# Substitutions in a minibinder against a bacterial transferase

The target was a bacterial transferase, or possibly one domain of it: MAGVKVSKGGRVNGHTCFYGRGYVSIGEDTWIGPRCRFYTHPNAEIVIGDNCDIAPEVAFVTGTHEIGSEMRRAGRGYCLPIEVGDGCWIGARTTILGGVHIGKGSVIAAGSVVVGDIPPNALAAGVPARVKRRLER

The starting design was an 89-residue minibinder: GSLFDFSSVSPVVGLADNGLELLKYSGEALREAIRAFKRLYDAGEIDDDEAEWLARYLRRKAPRLDPVTARRARELAAEVLEYMERARQ

In silico complex, binder last:
């Protein structure tokens, strides 16, 4: 039932892994690079739009924990969905956390950690990722 | 001012971050956020795609906020979309 859906022209390259039983949707003509990791959860979808290029070793992490006491810092677990808008370019070794929505046509520089939403048509980079400049539509 | 951090590169991000923070404090903050949006939008510093993104951002954040702040966030989102639509006519 729940699982990975790859739309027409979509491509998932070698050694990319989908963990868990959550839903992942990959849009038309979207290219998923090798060795990407999708950490899924049934209650938090990962949706990647059309015409995206996901570089190698990108990680999508829907799960997290509340910060607990010193006895166990990983407290109550929960998950949040991830959405990547159409036409995005996600650089190699980027990590995208749960709850993030990357607006259409944006570029995320390699090695970034995306913890918050990125507006459309933006170049963002860093740990945590910040908008560096706007891109022409 | 409070807007020169991240907003120097992306005014819509500055409004989103500062808007949500200020909405916790009063209904006057809501009116200030609406005025700021209109000024930036009319000046071309926030385009249509960014305005739509802002409205969706606020609506996505609202369920995780206290009820009063959530209502204000949804109202700001509605005002953004309404103003944008009127400007297109």
């Amino acid at each position: 039932m729940a699982g990975v859906k790859v739309s027409k022209g979509g491509r998932v390259n070698g050694h990319t892994c989908f963990y868990g039983r959550g839903y992942v949707s990959i849009g038309e003509d979207t290219w998923i690079g090798p060795r990407c990791r999708f950490y899924t959860h049934p209650n938090a979808e990962i949706v990647i739009g059309d015409n995206c290029d996901i570089a190698p070793e990108v990680a999508f992490v829907t799960g997290t924990h509340e910060i607990g006491s010193e006895m166990r810092r990983a407290g109550r677990g929960y998950c949040l969905p991830i959405e990547v808008g159409d036409g995005c370019w996600i650089g190699a070794r980027t990590t995208i956390l749960g709850g993030v929505h990357i607006g259409k046509g944006s570029v995320i520089a390699a090695g970034s950690v995306v913890v918050g939403d990125i507006p459309p048509n933006a170049l963002a980079a860093g740990v945590p990722a910040r908008v560096k400049r706007r891109l022409e539509r | 001012g409070s807007l020169f951090d991240f907003s120097s590169v992306s005014p819509v991000v500055g409004l989103a971050d500062n808007g949500l923070e200020l909405l916790k404090y009063s209904g006057e903050a809501l009116r200030e956020a609406i005025r700021a949006f209109k000024r930036l939008y009319d000046a071309g510093e926030i385009d249509d795609d960014e305005a739509e993104w802002l409205a969706r951002y606020l609506r996505r954040k609202a369920p995780r906020l206290d009820p009063v702040t959530a209502r204000r966030a949804r109202e700001l989102a509605a005002e953004v979309l309404e103003y944008m639509e009127r400007a297109r006519q």

The target site combined strand residues, including E83 and V131 to R134, with loops bearing L80, P81, G99 to K104 and D117 to N121. It offered a mixture of charges, nonpolar surfaces and backbone groups. All structures and binding effects described here were inferred by computation, not observed in experiments.

Each step altered the best design so far, called the reference, and was compared with it. Substitutions always refer to the binder. The first reference was the starting design, which had no reliably predicted position on the target.

## 1. E50→V/R56→Q

E50→V/R56→Q was predicted to be harmful. Both substitutions removed charges from helix 3 of the binder. Neither this variant nor the reference docked convincingly, so there were no contacts to explain the result, and the starting design stayed.

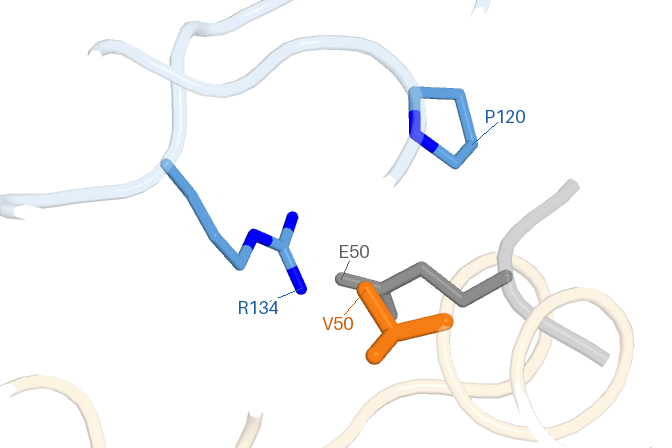
E50→V is shown near target P120 and R134, with the old side chain gray, the new one orange and target residues blue. In every panel, a dashed line is a polar contact in that particular model; only those that persist from model to model count as bonds in the text.

## 2. A16→K/Y57→V

A16→K/Y57→V was predicted to strengthen binding and became the reference. The binder now had a well-defined placement. K16 in helix 1 lay against target D117 and formed a salt bridge with it, while V57 in helix 3 packed against target H101. Lysine complements an acidic partner, and valine may have fitted where tyrosine was too bulky, but their contributions could not be separated.

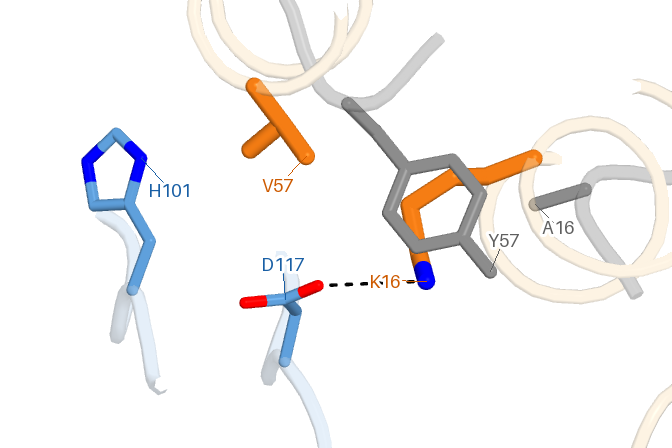
Y57→V and A16→K are shown with target H101 and D117.

## 3. N18→Q

N18→Q was superior by the score and was carried forward. Neither amide side chain at this helix 1 position made lasting contact with the target, so the interface did not explain the gain. Glutamine generally suits helices better than asparagine, which may have steadied the binder.

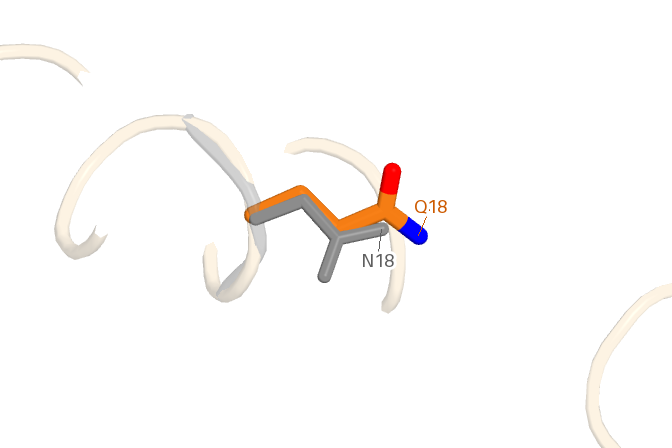
N18→Q is shown with no target residue close enough to draw.

## 4. E50→R

E50→R was expected to reduce affinity sharply and was discarded. In the reference, E50 of helix 3 rested on target P120 and formed a salt bridge with target R134. With arginine there, the binder could no longer be placed reliably. Reversing the charge probably turned attraction to R134 into repulsion.

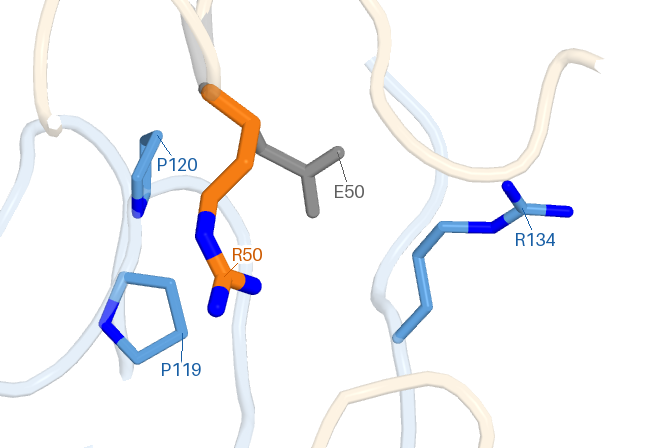
E50→R is shown with target P119, P120 and R134.

## 5. W53→Y/V57→L

W53→Y/V57→L was predicted to be very harmful, and the reference stood. W53 in helix 3 had covered target H101 and D117 to P120, hydrogen bonding to the backbone of H101 and I118, while V57 packed against H101. The variant had no dependable docking arrangement. Tyrosine may have failed to reproduce the indole's broad face and hydrogen-bond geometry, or leucine may have crowded H101.

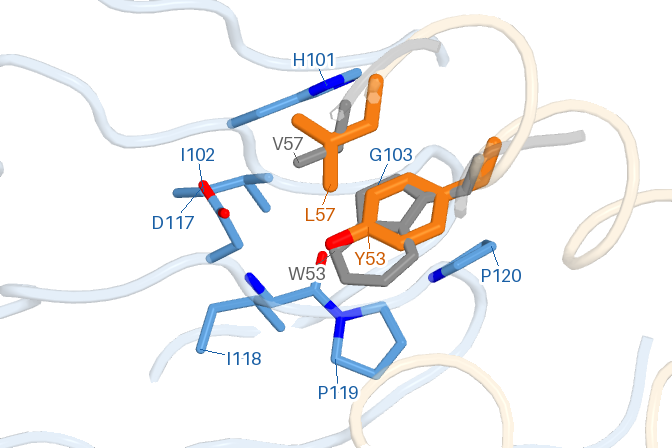
W53→Y/V57→L is shown with target H101 to G103 and D117 to P120.

## 6. F6→R/K61→E

F6→R/K61→E was predicted to weaken binding and was dropped. Binder loop position 6 had no persistent target contact with either residue. K61 in helix 3, however, had formed a salt bridge with target D117 and a hydrogen bond to the backbone of target G99. E61 lost both and brought a negative charge near D117. That was the likelier cause, although F6→R could have affected the binder's fold.

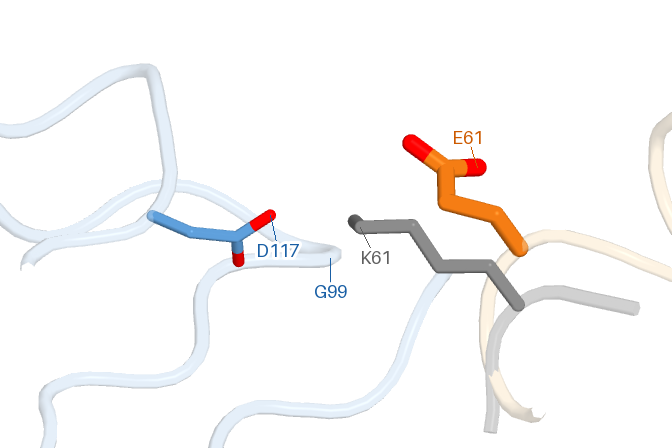
K61→E is shown with target G99 and D117.

## 7. V13→L/L23→M

Affinity was expected to rise with V13→L/L23→M, and both helix 1 substitutions entered the reference. L13 packed against target P119, as valine had, and binder V12 now joined it there. Position 23 stayed out of steady contact. Leucine may have improved the nonpolar fit around the proline ring, but a contribution from M23 could not be excluded.

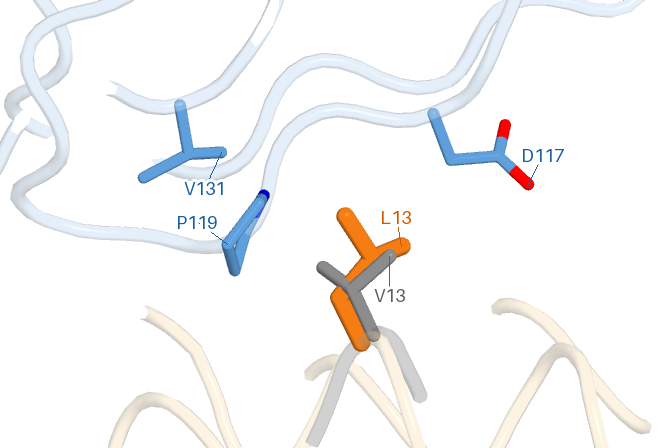
V13→L is shown with target D117, P119 and V131.

## 8. K24→R

K24→R was predicted to be harmless but brought no gain, so lysine stayed. The exchange preserved the positive charge at a helix 1 position where neither residue consistently reached the target.

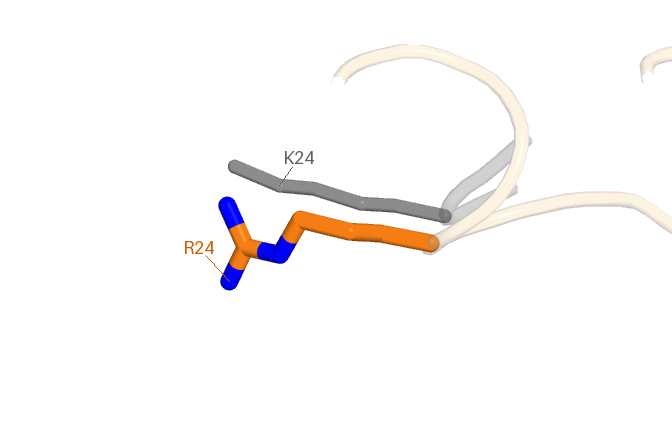
K24→R is shown without target residues, none being near enough.

## 9. L13→M

L13→M was inferior by the score and was not kept. Where leucine had packed against target P119, methionine only grazed P119 and D117. Binder K61 also lost its hydrogen bond to the target's G99 backbone. Hydrophobicity alone was evidently insufficient, and branched leucine probably fitted this spot better than slender, flexible methionine.

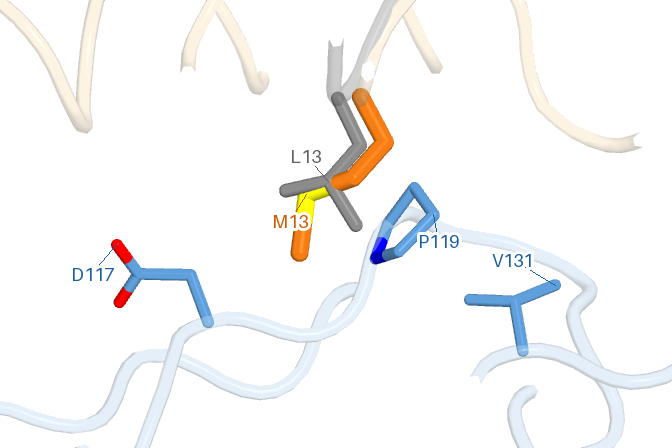
L13→M is shown with target D117, P119 and V131.

## 10. S10→M

A large loss of affinity was predicted for S10→M, which was rejected. S10, in the binder loop before helix 1, had only brushed target P119 and V131, yet the variant could not be docked with confidence. Methionine may have been too large for the space, or the loop may have needed serine to hold its shape.

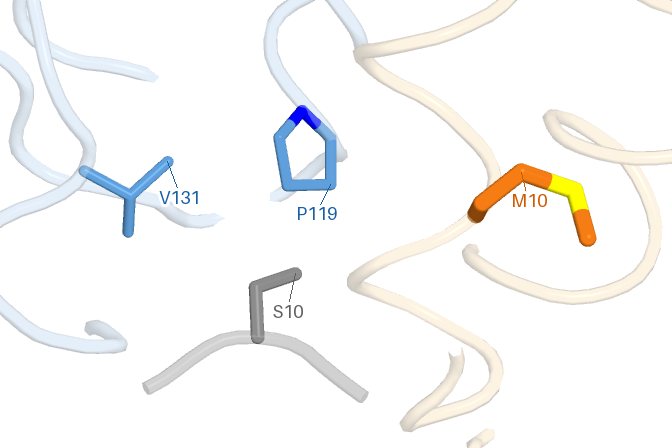
S10→M is laid onto the earlier design's pose, with target P119 and V131.

## 11. R64→L

R64→L scored about level with the reference and was not adopted. The helix 3 arginine had lain against target L80 and P81, whereas leucine retained only L80. Its nonpolar side chain apparently stood in for the hydrocarbon portion of arginine, suggesting that charge mattered little here.

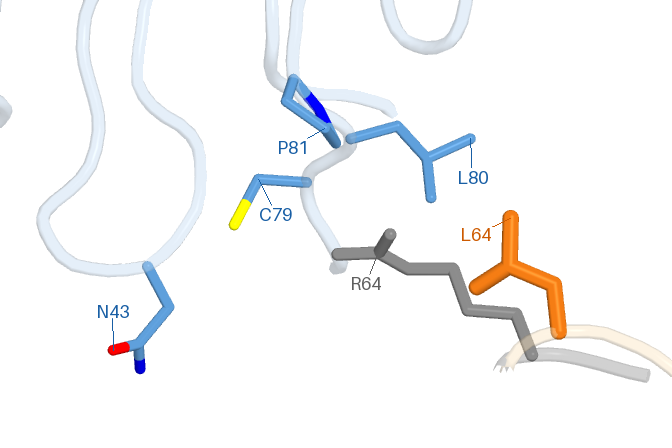
R64→L is shown with target N43, C79, L80 and P81.

## 12. V57→R/R60→V

V57→R/R60→V was predicted to weaken binding, leaving the reference in place. R57 still packed against target H101 and added a salt bridge to D117 and a hydrogen bond to the G99 backbone. One helical turn away, V60 gave up R60's salt bridge with target E83 and its packing against H101.

Binder W53 gained a hydrogen bond to H101 but lost the one to the I118 backbone, and binder K61 lost its bond to G99. R57 may simply have competed for K61's partners, offering too little to offset the losses.

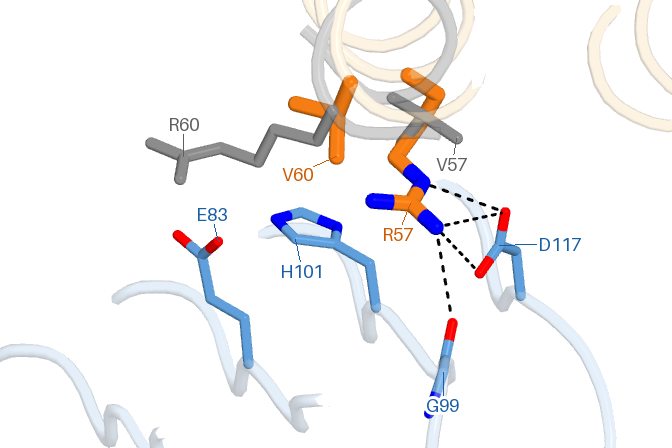
V57→R/R60→V is shown with target E83, G99, H101 and D117.

## 13. E45→L/V57→A

E45→L/V57→A was far inferior by the score and was set aside. E45, in a binder loop, had used its backbone to hydrogen bond to target R134, which L45 merely skimmed. A57 likewise made only glancing contact with target H101. Alanine was probably too small to replace valine's packing, but the loop may also have shifted, so neither substitution could take all the blame.

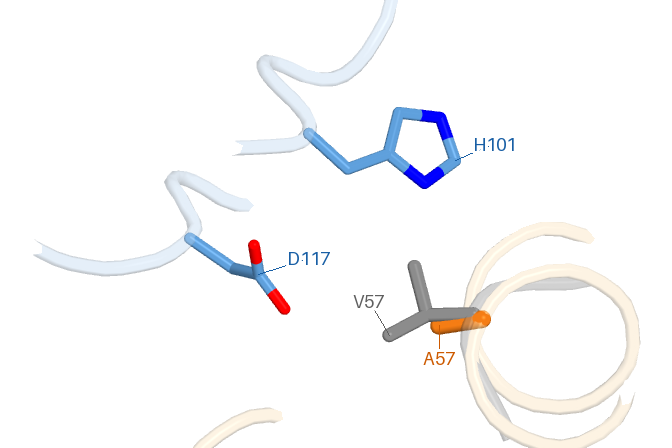
V57→A is shown with target H101 and D117.

## 14. E45→Q

E45→Q was predicted to be harmless, with no clear benefit, and glutamate remained. The binder's backbone hydrogen bond to target R134 survived. The negative charge therefore seemed dispensable at position 45, as suits an interaction made by the main chain.

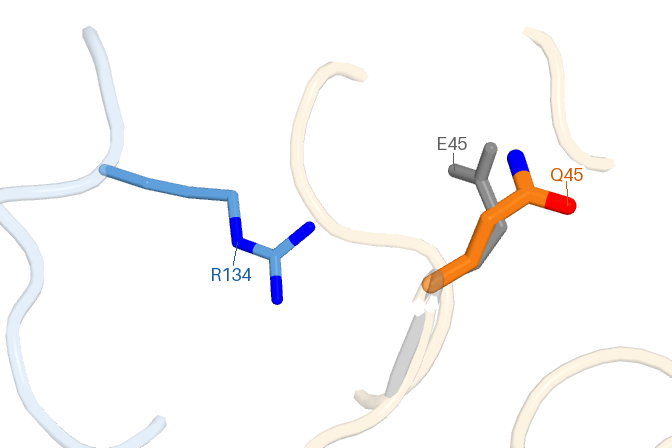
E45→Q is shown with target R134.

## 15. V9→L/W53→I

V9→L/W53→I was expected to reduce affinity greatly and was abandoned. Binder loop residue V9 had packed along target V131, K132 and R133, while W53 spanned target D117 to P120 and bonded to the H101 and I118 backbone. No trustworthy placement remained. Isoleucine has neither an aromatic face nor a side-chain hydrogen-bond donor, making the loss of tryptophan a plausible cause, though the larger L9 may also have interfered.

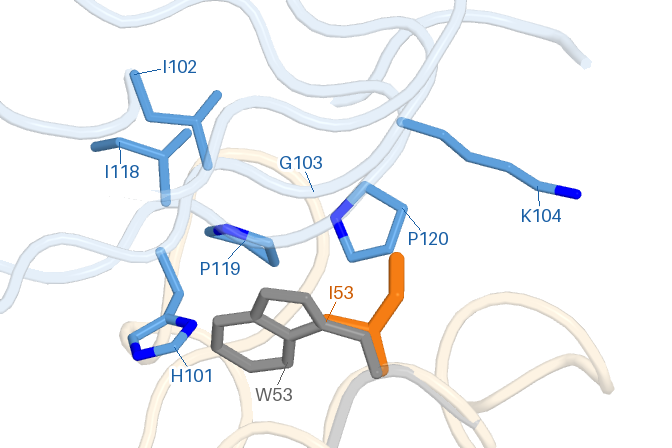
W53→I is laid onto the earlier design's pose, with target H101 to K104 and I118 to P120.

## 16. G14→A

G14→A was predicted to be helpful and joined the reference. Neither residue made sustained target contact, so the reason was not apparent at the interface. Alanine favors helices much more than glycine does, and may have stiffened helix 1, which presented V12, L13 and K16 to the target.

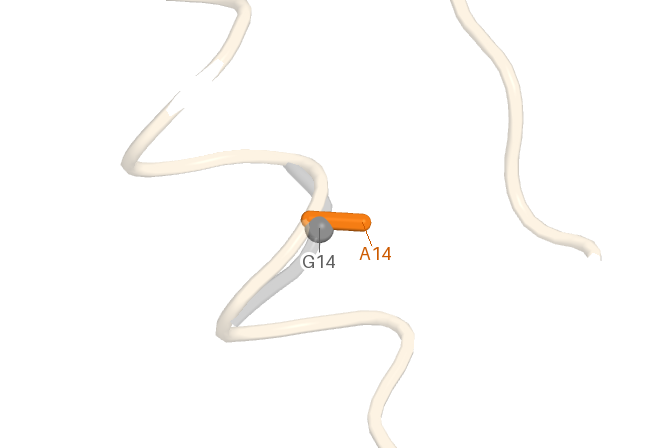
G14→A is shown with no target residue within drawing range.

## 17. L13→P/E45→W

L13→P/E45→W was predicted to weaken binding severely and was not retained. P13 still packed against target P119, and W45 kept the backbone hydrogen bond to target R134. Elsewhere, binder D17 came close to the similarly charged target D117, and binder W53 lost its bond to the I118 backbone. Proline may have distorted helix 1, although the bulky W45 could also have contributed.

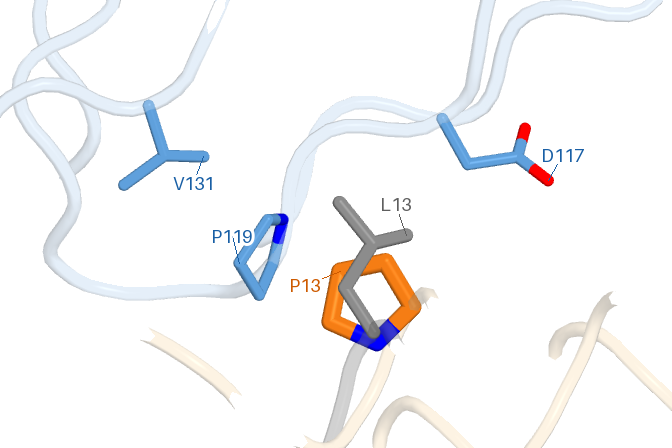
L13→P is shown with target D117, P119 and V131.

## The resulting design

The best design came from step 16 and carried V13→L/G14→A/A16→K/N18→Q/L23→M/Y57→V. It was far superior to the start by the score, with a confidently predicted interface.

Its sequence was: GSLFDFSSVSPVLALKDQGLELMKYSGEALREAIRAFKRLYDAGEIDDDEAEWLARVLRRKAPRLDPVTARRARELAAEVLEYMERARQ

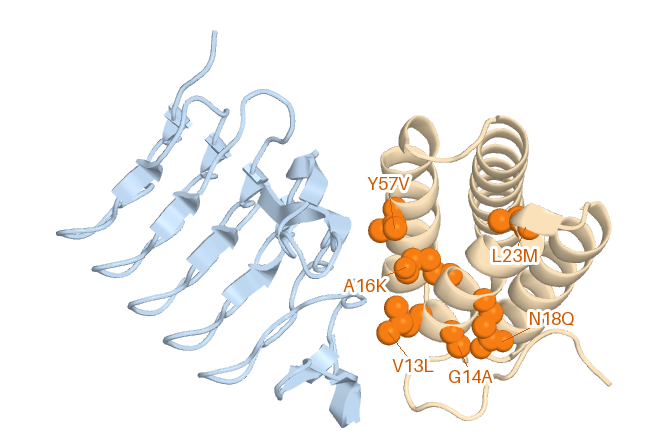
The whole final complex shows the target in pale blue and the binder in pale orange, with side chains that differ from the start as orange spheres.

## What this target wanted from a binder

The predictions favored a nonpolar center built around binder W53, which covered target G103 and D117 to P120 and hydrogen bonded to the I118 backbone. Around it, compact V57 met target H101, V12 and L13 met P119, and V9 met V131 and K132. Positions 9, 53 and 57 were only changed in pairs, so their individual requirements remained less certain.

Complementary charges surrounded this center. Binder K16 and K61 paired with target D117, with K61 also bonding to the G99 backbone, and binder R56 and R60 paired with target E83. Acidic binder residues served the basic side, E50 engaging target R134 and the untested D49 engaging K104, R137 and N121. Position 45 tolerated glutamine and position 64 leucine. Helix-friendly residues were favored at 14 and 18, despite their lack of steady target contact.

The predictions argued most directly against arginine at 50 and methionine at 10 or 13. Paired substitutions also cautioned against replacing W53, losing R60, placing an acid at 61, shrinking 57 to alanine or putting proline into helix 1.